# Nanobody design against a nitrogen regulatory protein

The target is a nitrogen regulatory protein from Sphingomonadales.

Target sequence: MTDLPVRLELAAVRDCQDIGNKSDILRTIARIGEECYRLDAEAIRTGLEAREALGSTGFGRAVAIPHAKLPDIDHCIGIFLRLSEPAPFEAHDGKPVDLIFALLSPEKSGVEHLKALAAASRFLRDDNMVAKLRGASGQDALYALLSKQREQRAA

Starting nanobody, numbered sequentially along its chain: QLQLVESGGGLVQPGGSLRLSCEASGFTFDYSETGWYRQAPGKQRELVAFIDDDGYTRYADSVKGRFTISRDNAKNTVYLQMNSLRPEDTAIYYCAKRVYSDDYPRLIMQTYWGKGTPVTVSS

Predicted structure:
Amino acid sequence: MTDLPVRLELAAVRDCQDIGNKSDILRTIARIGEECYRLDAEAIRTGLEAREALGSTGFGRAVAIPHAKLPDIDHCIGIFLRLSEPAPFEAHDGKPVDLIFALLSPEKSGVEHLKALAAASRFLRDDNMVAKLRGASGQDALYALLSKQREQRAA
Amino acid sequence: QLQLVESGGGLVQPGGSLRLSCEASGFTFDYSETGWYRQAPGKQRELVAFIDDDGYTRYADSVKGRFTISRDNAKNTVYLQMNSLRPEDTAIYYCAKRVYSDDYPRLIMQTYWGKGTPVTVSS
């Protein structure tokens, strides 16, 4: 039995309608962080925007991994969005995004932040998994797919 | 200048075993993962197994229960133990190391590849 490298609540896995731009995506992530994890939405929004200002976290293939370090958490936290229509995100390949895995990490997470980022990146680079996420019938199906990613630690 | 050297490939009969080694030399990273990939003639390169710096592993479904990835940090070496080999495992096997950085305005996700070691499973 293995855990995800991030905490991901079912309620933080969302099908989203009518989100049309990068700013609205980041604002939605912040709202969900407040609702599901009792975090400060403005701290999240500001942190995500600060990170995006250094360079887009839309890494290609219509997916993005917005991320930020926050002062008031002690473990990595995830939020997943599937958009009904792809939205502009200034992605490196110029394509709009429809799958977003947001990562919120403790300020002193170091290697744990990088491990969580790598895991999300690996998950969203898997063409078969991405197809399953895009075809999933709703929130519960999305959550089930996201919850099955962790493998056993090697001996 | 990170260098990756694979070894341990060869010709083996079906049902046999091989152990591949990937020795890394050069600079170090805060976080990385090492994977074994394979490419059969006329096919696309595919992931076989990976292991990260903490020892978490993942395997392709086609090799689960037969292959084991492991590492020896003292030797900077990652191993792929391949048991119960089948003719469809015939391929060139490549070691790859992927590194991550998020401390810089540029996003860095970079993969370094070895030159490959051929494996042939044939009666």
């Amino acid at each position: 039995m293995t855990d995800l490298p991030v905490r991901l609540e079912l309620a933080a896995v969302r099908d989203c309608q009518d989100i049309g731009n990068k700013s609205d995506i980041l604002r939605t992530i912040a709202r969900i962080g407040e609702e599901c994890y009792r975090l400060d939405a403005e701290a999240i929004r500001t942190g995500l925007e600060a990170r995006e200002a250094l360079g887009s976290t839309g890494f290609g293939r219509a997916v993005a991994i917005p991320h930020a370090k926050l002062p008031d958490i002690d473990h990595c936290i995830g939020i997943f969005l599937r958009l009904s229509e792809p939205a502009p995100f200034e992605a490196h390949d110029g394509k709009p995004v429809d799958l977003i895995f947001a990562l919120l990490s403790p300020e002193k997470s170091g290697v744990e932040h990088l491990k969580a980022l790598a895991a999300a990146s690996r998950f969203l680079r898997d063409d078969n998994m991405v197809a399953k996420l895009r075809g999933a019938s709703g929130q519960d199906a999305l959550y089930a797919l996201l919850s099955k990613q962790r493998e056993q630690r090697a001996a | 200048q990170l260098q990756l050297v694979e070894s341990g490939g060869g010709l083996v009969q079906p049902g046999g075993s091989l152990r591949l080694s990937c020795e890394a030399s050069g600079f170090t990273f805060d976080y990385s993962e090492t994977g074994w990939y394979r490419q059969a003639p006329g096919k696309q390169r595919e992931l076989v197994a990976f292991i990260d710096d903490d020892g978490y592993t993942r395997y392709a479904d086609s090799v689960k229960g037969r292959f084991t990835i492991s590492r020896d940090n003292a030797k900077n070496t990652v191993y792929l133990q391949m048991n119960s080999l089948r003719p469809e495992d015939t391929a060139i096997y490549y070691c790859a190391k992927r590194v991550y950085s998020d401390d810089y305005p540029r996003l860095i996700m970079q993969t370094y590849w070895g030159k490959g070691t051929p494996v042939t499973v044939s009666s």

All structures and binding outcomes here are computed predictions, and none comes from an experiment.

## The target helix around Lys115 and Arg122

What happens if the binder takes Glu33→Thr and Arg98→Lys? In CDR1, Glu33 forms a salt bridge with target Arg122. In CDR3, Arg98 lies against target Arg125, which shares its positive charge.

Result: The variant ranks lower than the start and cannot be placed confidently on the target. A plausible reading is that threonine gives up an attraction while lysine preserves a repulsion.

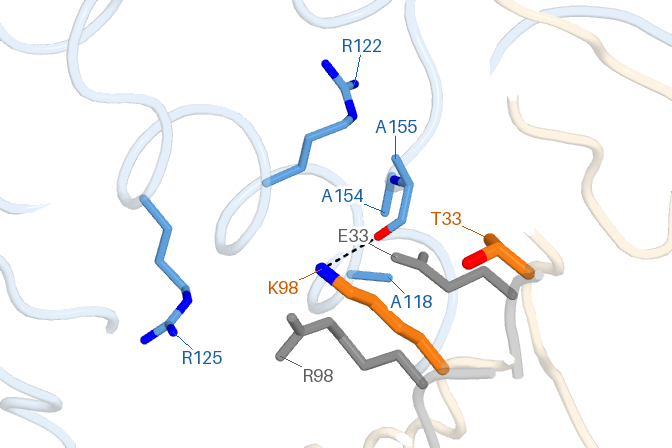
Glu33→Thr and Arg98→Lys near target Arg122 and Arg125, with old side chains gray, new ones orange and target residues blue. Only one of the repeated predictions is pictured each time, with dashes for its possible hydrogen bonds; the description keeps to bonds found in a majority of the models.

What about Asp54→Asn with Tyr100→Val? Asp54, in CDR2, pairs with target Lys115, and Tyr100, in CDR3, rests on target Ala118.

Result: Predicted binding is greatly reduced, and no reliable pose emerges. Asparagine lacks the charge for a salt bridge and valine lacks the ring's reach, so either loss could be responsible.

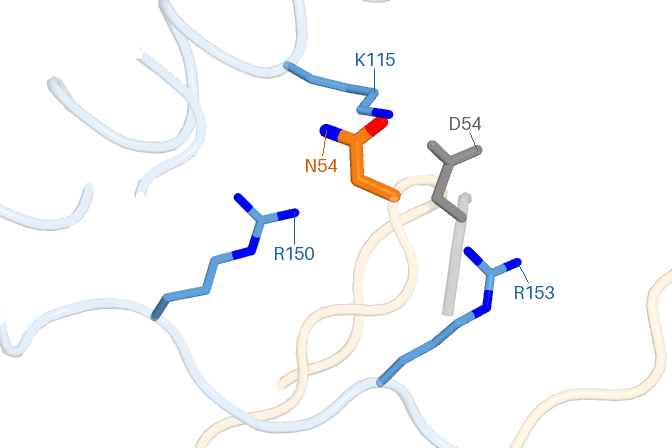
Asp54→Asn, laid onto the earlier design's pose, near target Lys115 and Arg153.

## CDR3 and its neighbours

How does the binder respond to Asp30→Glu, Arg106→Pro and Met109→Phe? Asp30, in CDR1, only grazes target Val111 and Leu114. In CDR3, Arg106 brushes target Leu54 and Met109 leans on target Arg125.

Result: This step is predicted to be advantageous, and all three substitutions enter the running best. Glu30 lies against target Leu114, Phe109 keeps the contact with target Arg125, and Pro106 meets target Gly55 and makes a backbone hydrogen bond to target His92. Nearby, binder Asp102 trades target Arg51 and His67 for Lys69, while binder Tyr100 and Ile108 gain packing. Proline may steady the loop, although no single substitution can take the credit.

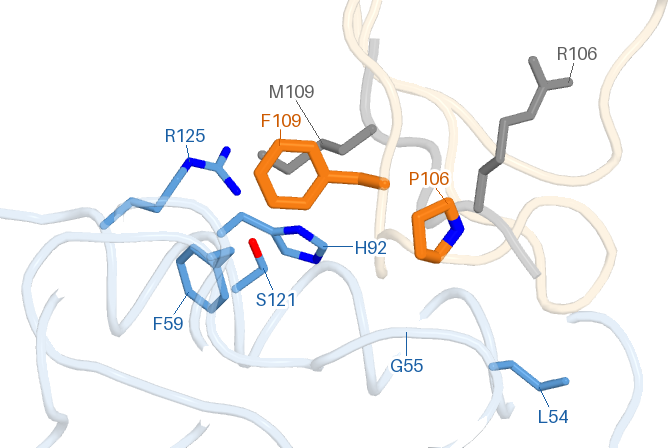
Arg106→Pro and Met109→Phe with target Gly55, His92 and Arg125.

What should we expect from Asp52→His and Arg98→Tyr? Asp52, in CDR2, has no lasting target contact, and Arg98 still sits against target Arg125.

Result: The pair ranks far lower, with no dependable pose. Removing the like charge is evidently not enough here. Tyrosine may fit poorly, or Asp52 may help shape its own loop.

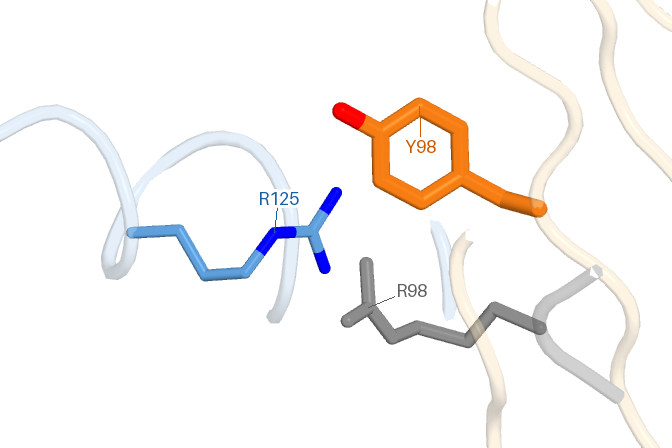
Arg98→Tyr beside target Arg125.

What if two CDR3 residues shrink, through Tyr100→Ser and Leu107→Ser? Tyr100 now covers target Leu114, Leu117, Ala118 and Ser121, while Leu107 just reaches target Arg51.

Result: The variant is predicted to bind more weakly, and its pose shifts. Ser100 retains only target Leu114, and Ser107 has no steady partner. Binder Phe109 gains target Leu117 and Ala118, but binder Glu30 and Pro105 lose their packing. Serine is probably too small to cover this largely nonpolar stretch of helix.

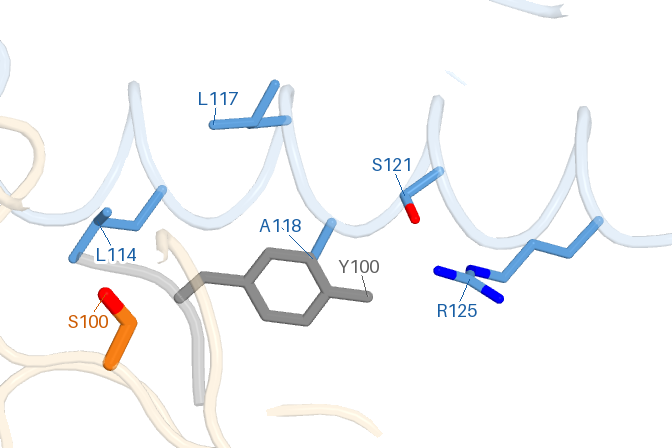
Tyr100→Ser with target Leu114, Leu117, Ala118 and Ser121.

How do Asp102→Tyr and Pro106→Leu fare? Asp102 has a salt bridge to target Lys69 and a hydrogen bond to target His113, and Pro106 contacts target Gly55 and His92.

Result: Together they are predicted to be severely damaging, and the binder's placement becomes uncertain. The cause may be the missing charge pair, a looser loop, or both.

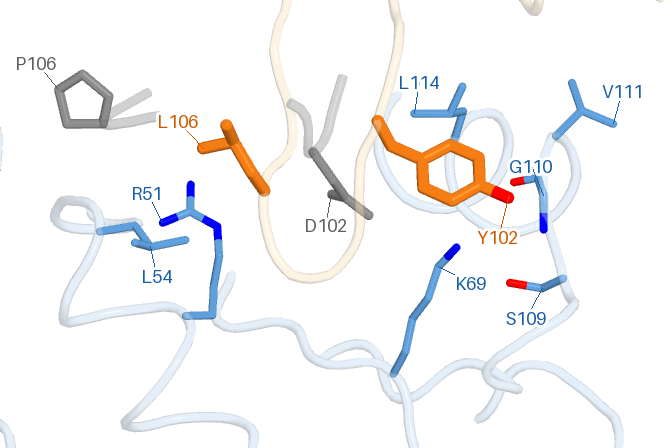
Asp102→Tyr and Pro106→Leu with target Arg51, Leu54 and Lys69.

What follows from Glu30→Arg, Pro106→Leu and Phe109→Met? Glu30 touches target Leu114, Pro106 sits by target Gly55 and His92, and Phe109 lies on target Arg125.

Result: Predicted binding is reduced, and the pose is unreliable. Both variants with Leu106 rank lower, which hints that proline suits this position, but neither isolates it.

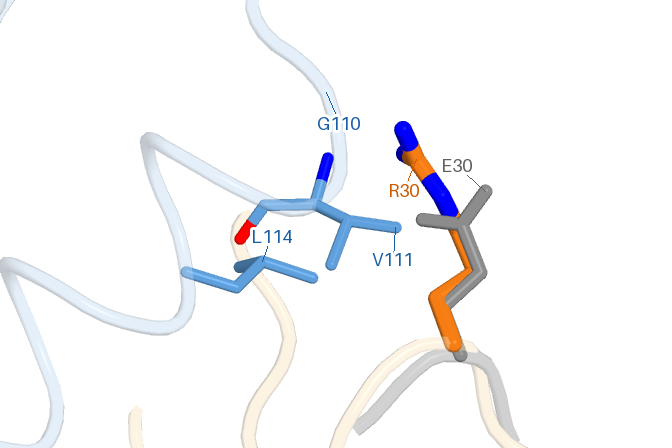
Glu30→Arg near target Val111 and Leu114.

## Aromatic contacts across the loops

What comes of Tyr31→Glu with Asp54→Arg? Tyr31, in CDR1, spreads over target Leu114, Lys115 and Ala118, and Asp54 pairs with that same lysine.

Result: This design ranks far below the running best and finds no convincing pose. Arginine would bring a positive charge toward target Lys115, and glutamate probably cannot replace the ring's broad packing surface.

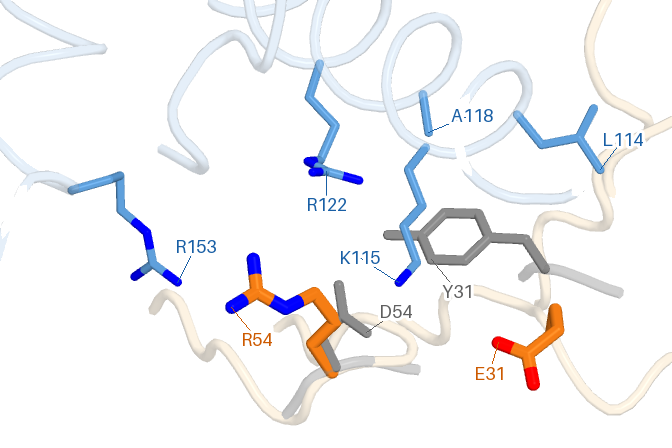
Tyr31→Glu and Asp54→Arg, laid onto the earlier design's pose, near target Leu114, Lys115 and Ala118.

Where do Tyr56→Phe and Leu107→Val leave the design? Tyr56, in CDR2, rests against target Thr2 and Arg153, and Leu107 skims target Arg51.

Result: Predicted binding is essentially unchanged, so the running best stays. Phe56 now lies on target Arg150, and Val107 lightly touches target Arg51 and His92. Neither the tyrosine hydroxyl nor leucine's extra length seems essential.

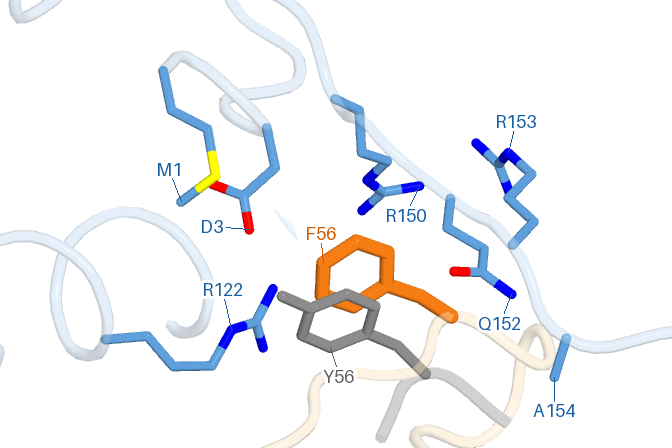
Tyr56→Phe near target Arg150 and Arg153.

And what of Tyr56→Asp, Pro105→Gly and Pro106→Tyr? Tyr56 contacts target Thr2 and Arg153, Pro105 meets target Leu54, and Pro106 adjoins target Gly55 and His92.

Result: The variant is predicted to bind far more weakly, with no trustworthy pose. Prolines restrict the backbone, so replacing both may leave CDR3 too flexible. Losing the ring at binder position 56 could also contribute.

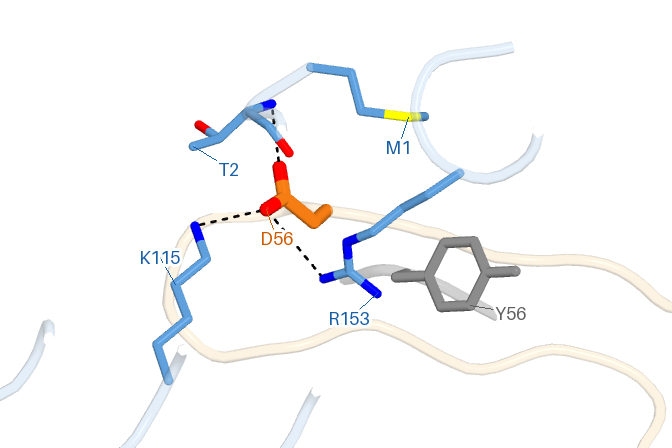
Tyr56→Asp near target Thr2, Lys115 and Arg153.

What is the effect of Ser32→Asp, Tyr100→Phe and Phe109→Tyr? Ser32, in CDR1, has no regular target partner. Tyr100 spans target Leu114, Leu117, Ala118 and Ser121, and Phe109 contacts target Arg125.

Result: The combination ranks lower. Phe100 keeps only target Ala118, Tyr109 stays on target Arg125, and Asp32 finds no partner. Binder Asp102 swings from target Lys69 back to Arg51 and His67, and binder Pro105 loses target Leu54. The Tyr100 hydroxyl may help position the loop, though the new charge on Asp32 is also a suspect.

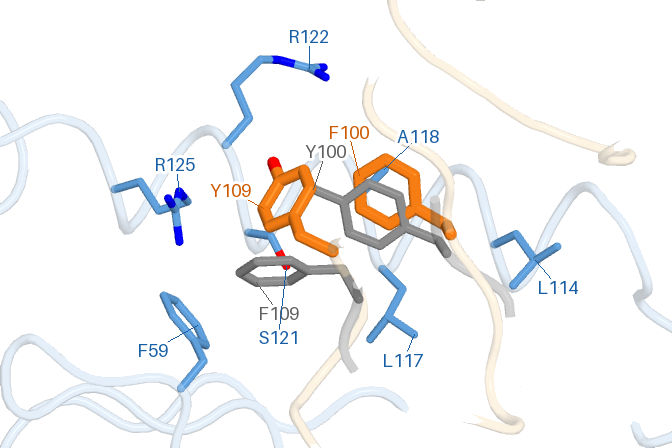
Tyr100→Phe and Phe109→Tyr with target Leu114, Ala118 and Arg125.

## Around target Arg125 and Phe59

How do Arg98→Glu and Gln110→Leu change matters? Arg98 remains close to the positive target Arg125, while Gln110, also in CDR3, makes no steady contact.

Result: Predicted binding is improved, and both substitutions join the running best. Glu98 forms salt bridges with target Arg122 and Arg125, while Leu110 stays off the interface. Turning repulsion into attraction is the likely explanation, and neither lysine nor tyrosine offers that. An indirect contribution from Leu110 remains possible.

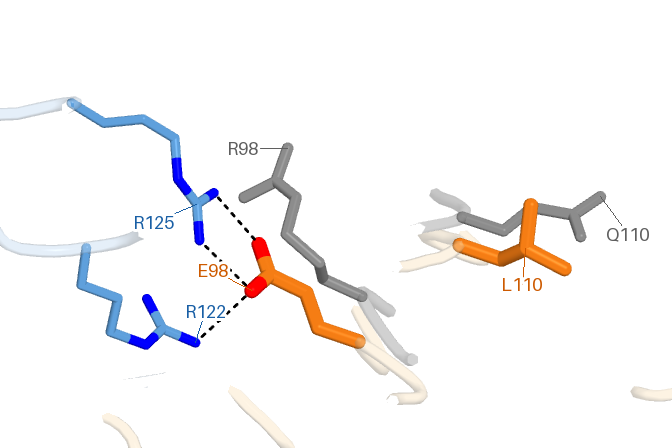
Arg98→Glu and Gln110→Leu with target Arg122 and Arg125.

What do Ile108→Phe and Phe109→Tyr bring? Ile108 nestles among target Thr57, Phe59, Ile65 and His67, and Phe109 rests on target Arg125.

Result: The pair is predicted to be tolerated, ranking about level, and is not carried forward. Phe108 keeps the old partners and adds target Leu117 and Ser121, and Tyr109 stays on target Arg125. Binder Tyr100 loses target Leu117, so the larger side chain may simply redistribute the packing.

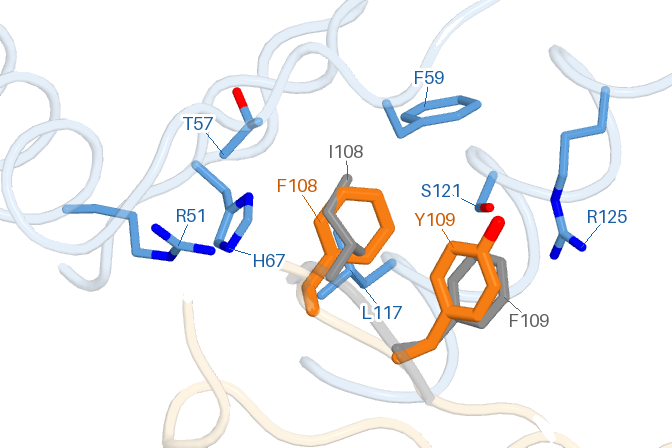
Ile108→Phe and Phe109→Tyr with target Phe59, His67, Leu117 and Arg125.

## The rim of the interface and target Leu114

What happens with Thr57→Ala and Leu107→Asn? Binder Thr57, in CDR2, has no persistent contact, and Leu107 now lies against target His92.

Result: This step ranks higher and becomes the running best. Ala57 just reaches target Glu151, and Asn107 brushes target Arg51, Phe59 and His92. Such light contacts hardly explain the gain, which may be indirect: target Arg150 now pairs with binder Asp52 and meets binder Tyr56. Binder Asp102 also regains its hydrogen bond to target His113, while binder Pro106 loses its own to target His92.

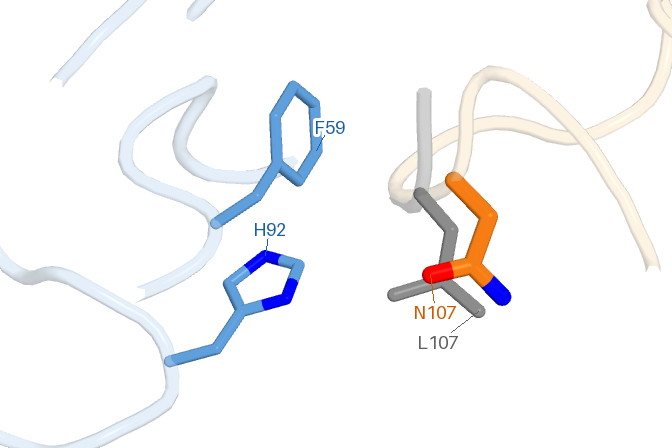
Leu107→Asn near target Phe59 and His92.

How does the design take Tyr31→Pro and Ser101→Asn? Tyr31 lies across target Leu114, Lys115 and Ala118, and Ser101, in CDR3, grazes target Leu114.

Result: Predicted binding is sharply reduced, leaving the pose in doubt. Proline removes the aromatic surface and may distort CDR1. Both variants lacking Tyr31 rank far lower, which suggests that it matters, though each carries another substitution.

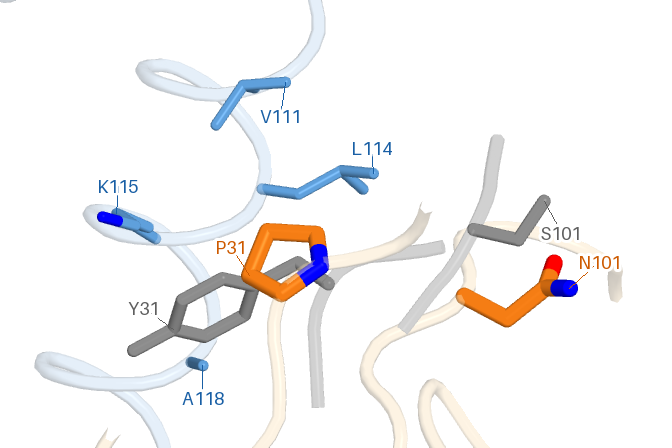
Tyr31→Pro and Ser101→Asn with target Leu114, Lys115 and Ala118.

What about Ser101→Thr with Phe109→Arg? Ser101 makes glancing contact with target Leu114, and Phe109 leans on target Arg125.

Result: The step is predicted to be damaging. Thr101 touches target Leu114 just as lightly, while Arg109 sets its positive charge against target Arg125. Repulsion is a likely cause, and binder Asp52 also loses its salt bridge to target Arg150.

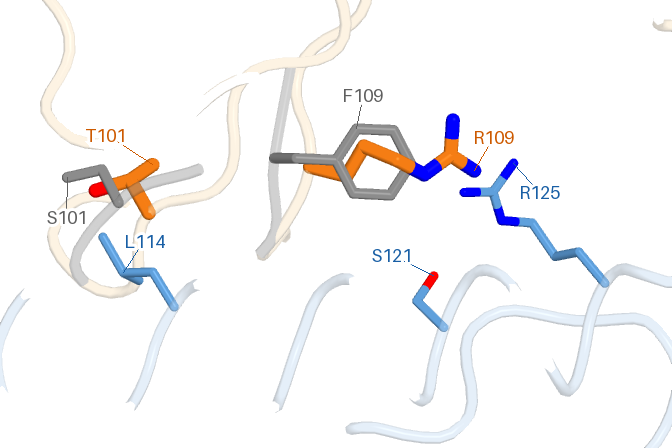
Phe109→Arg and Ser101→Thr with target Leu114, Ser121 and Arg125.

## The whole interface

The overall best design carries Asp30→Glu, Thr57→Ala, Arg98→Glu, Arg106→Pro, Leu107→Asn, Met109→Phe and Gln110→Leu. It ranks far higher than the start, and its interface is predicted with moderate confidence.

Final sequence: QLQLVESGGGLVQPGGSLRLSCEASGFTFEYSETGWYRQAPGKQRELVAFIDDDGYARYADSVKGRFTISRDNAKNTVYLQMNSLRPEDTAIYYCAKEVYSDDYPPNIFLTYWGKGTPVTVSS

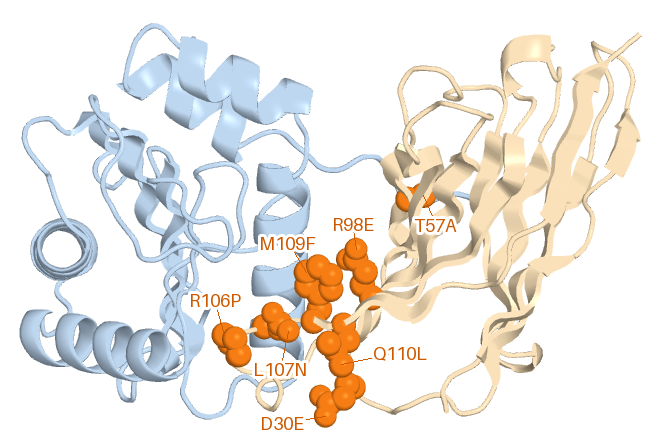
The final complex, with the target pale blue, the binder pale orange and side chains that differ from the start as orange spheres.

What, then, does this target want? The predictions favor acidic side chains facing its basic ones. Binder Glu33 and Glu98 pair with target Arg122, and Glu98 also reaches target Arg125. Binder Asp52, Asp54 and Asp102 pair with target Arg150, Lys115 and Lys69, respectively.

They also favor tyrosines at binder positions 31 and 100 over target Leu114 and Ala118, and prolines at 105 and 106 beside target Leu54 and Gly55. Binder position 108 accepts isoleucine or phenylalanine against target Phe59, positions 56 and 109 accept phenylalanine or tyrosine, and position 107 need not be hydrophobic.

Because the substitutions come in groups, these preferences are inferences. Within that limit, the predictions argue against placing positive charges opposite target Lys115 or Arg125, removing the binder's acidic partners, or giving up its central tyrosines and paired prolines.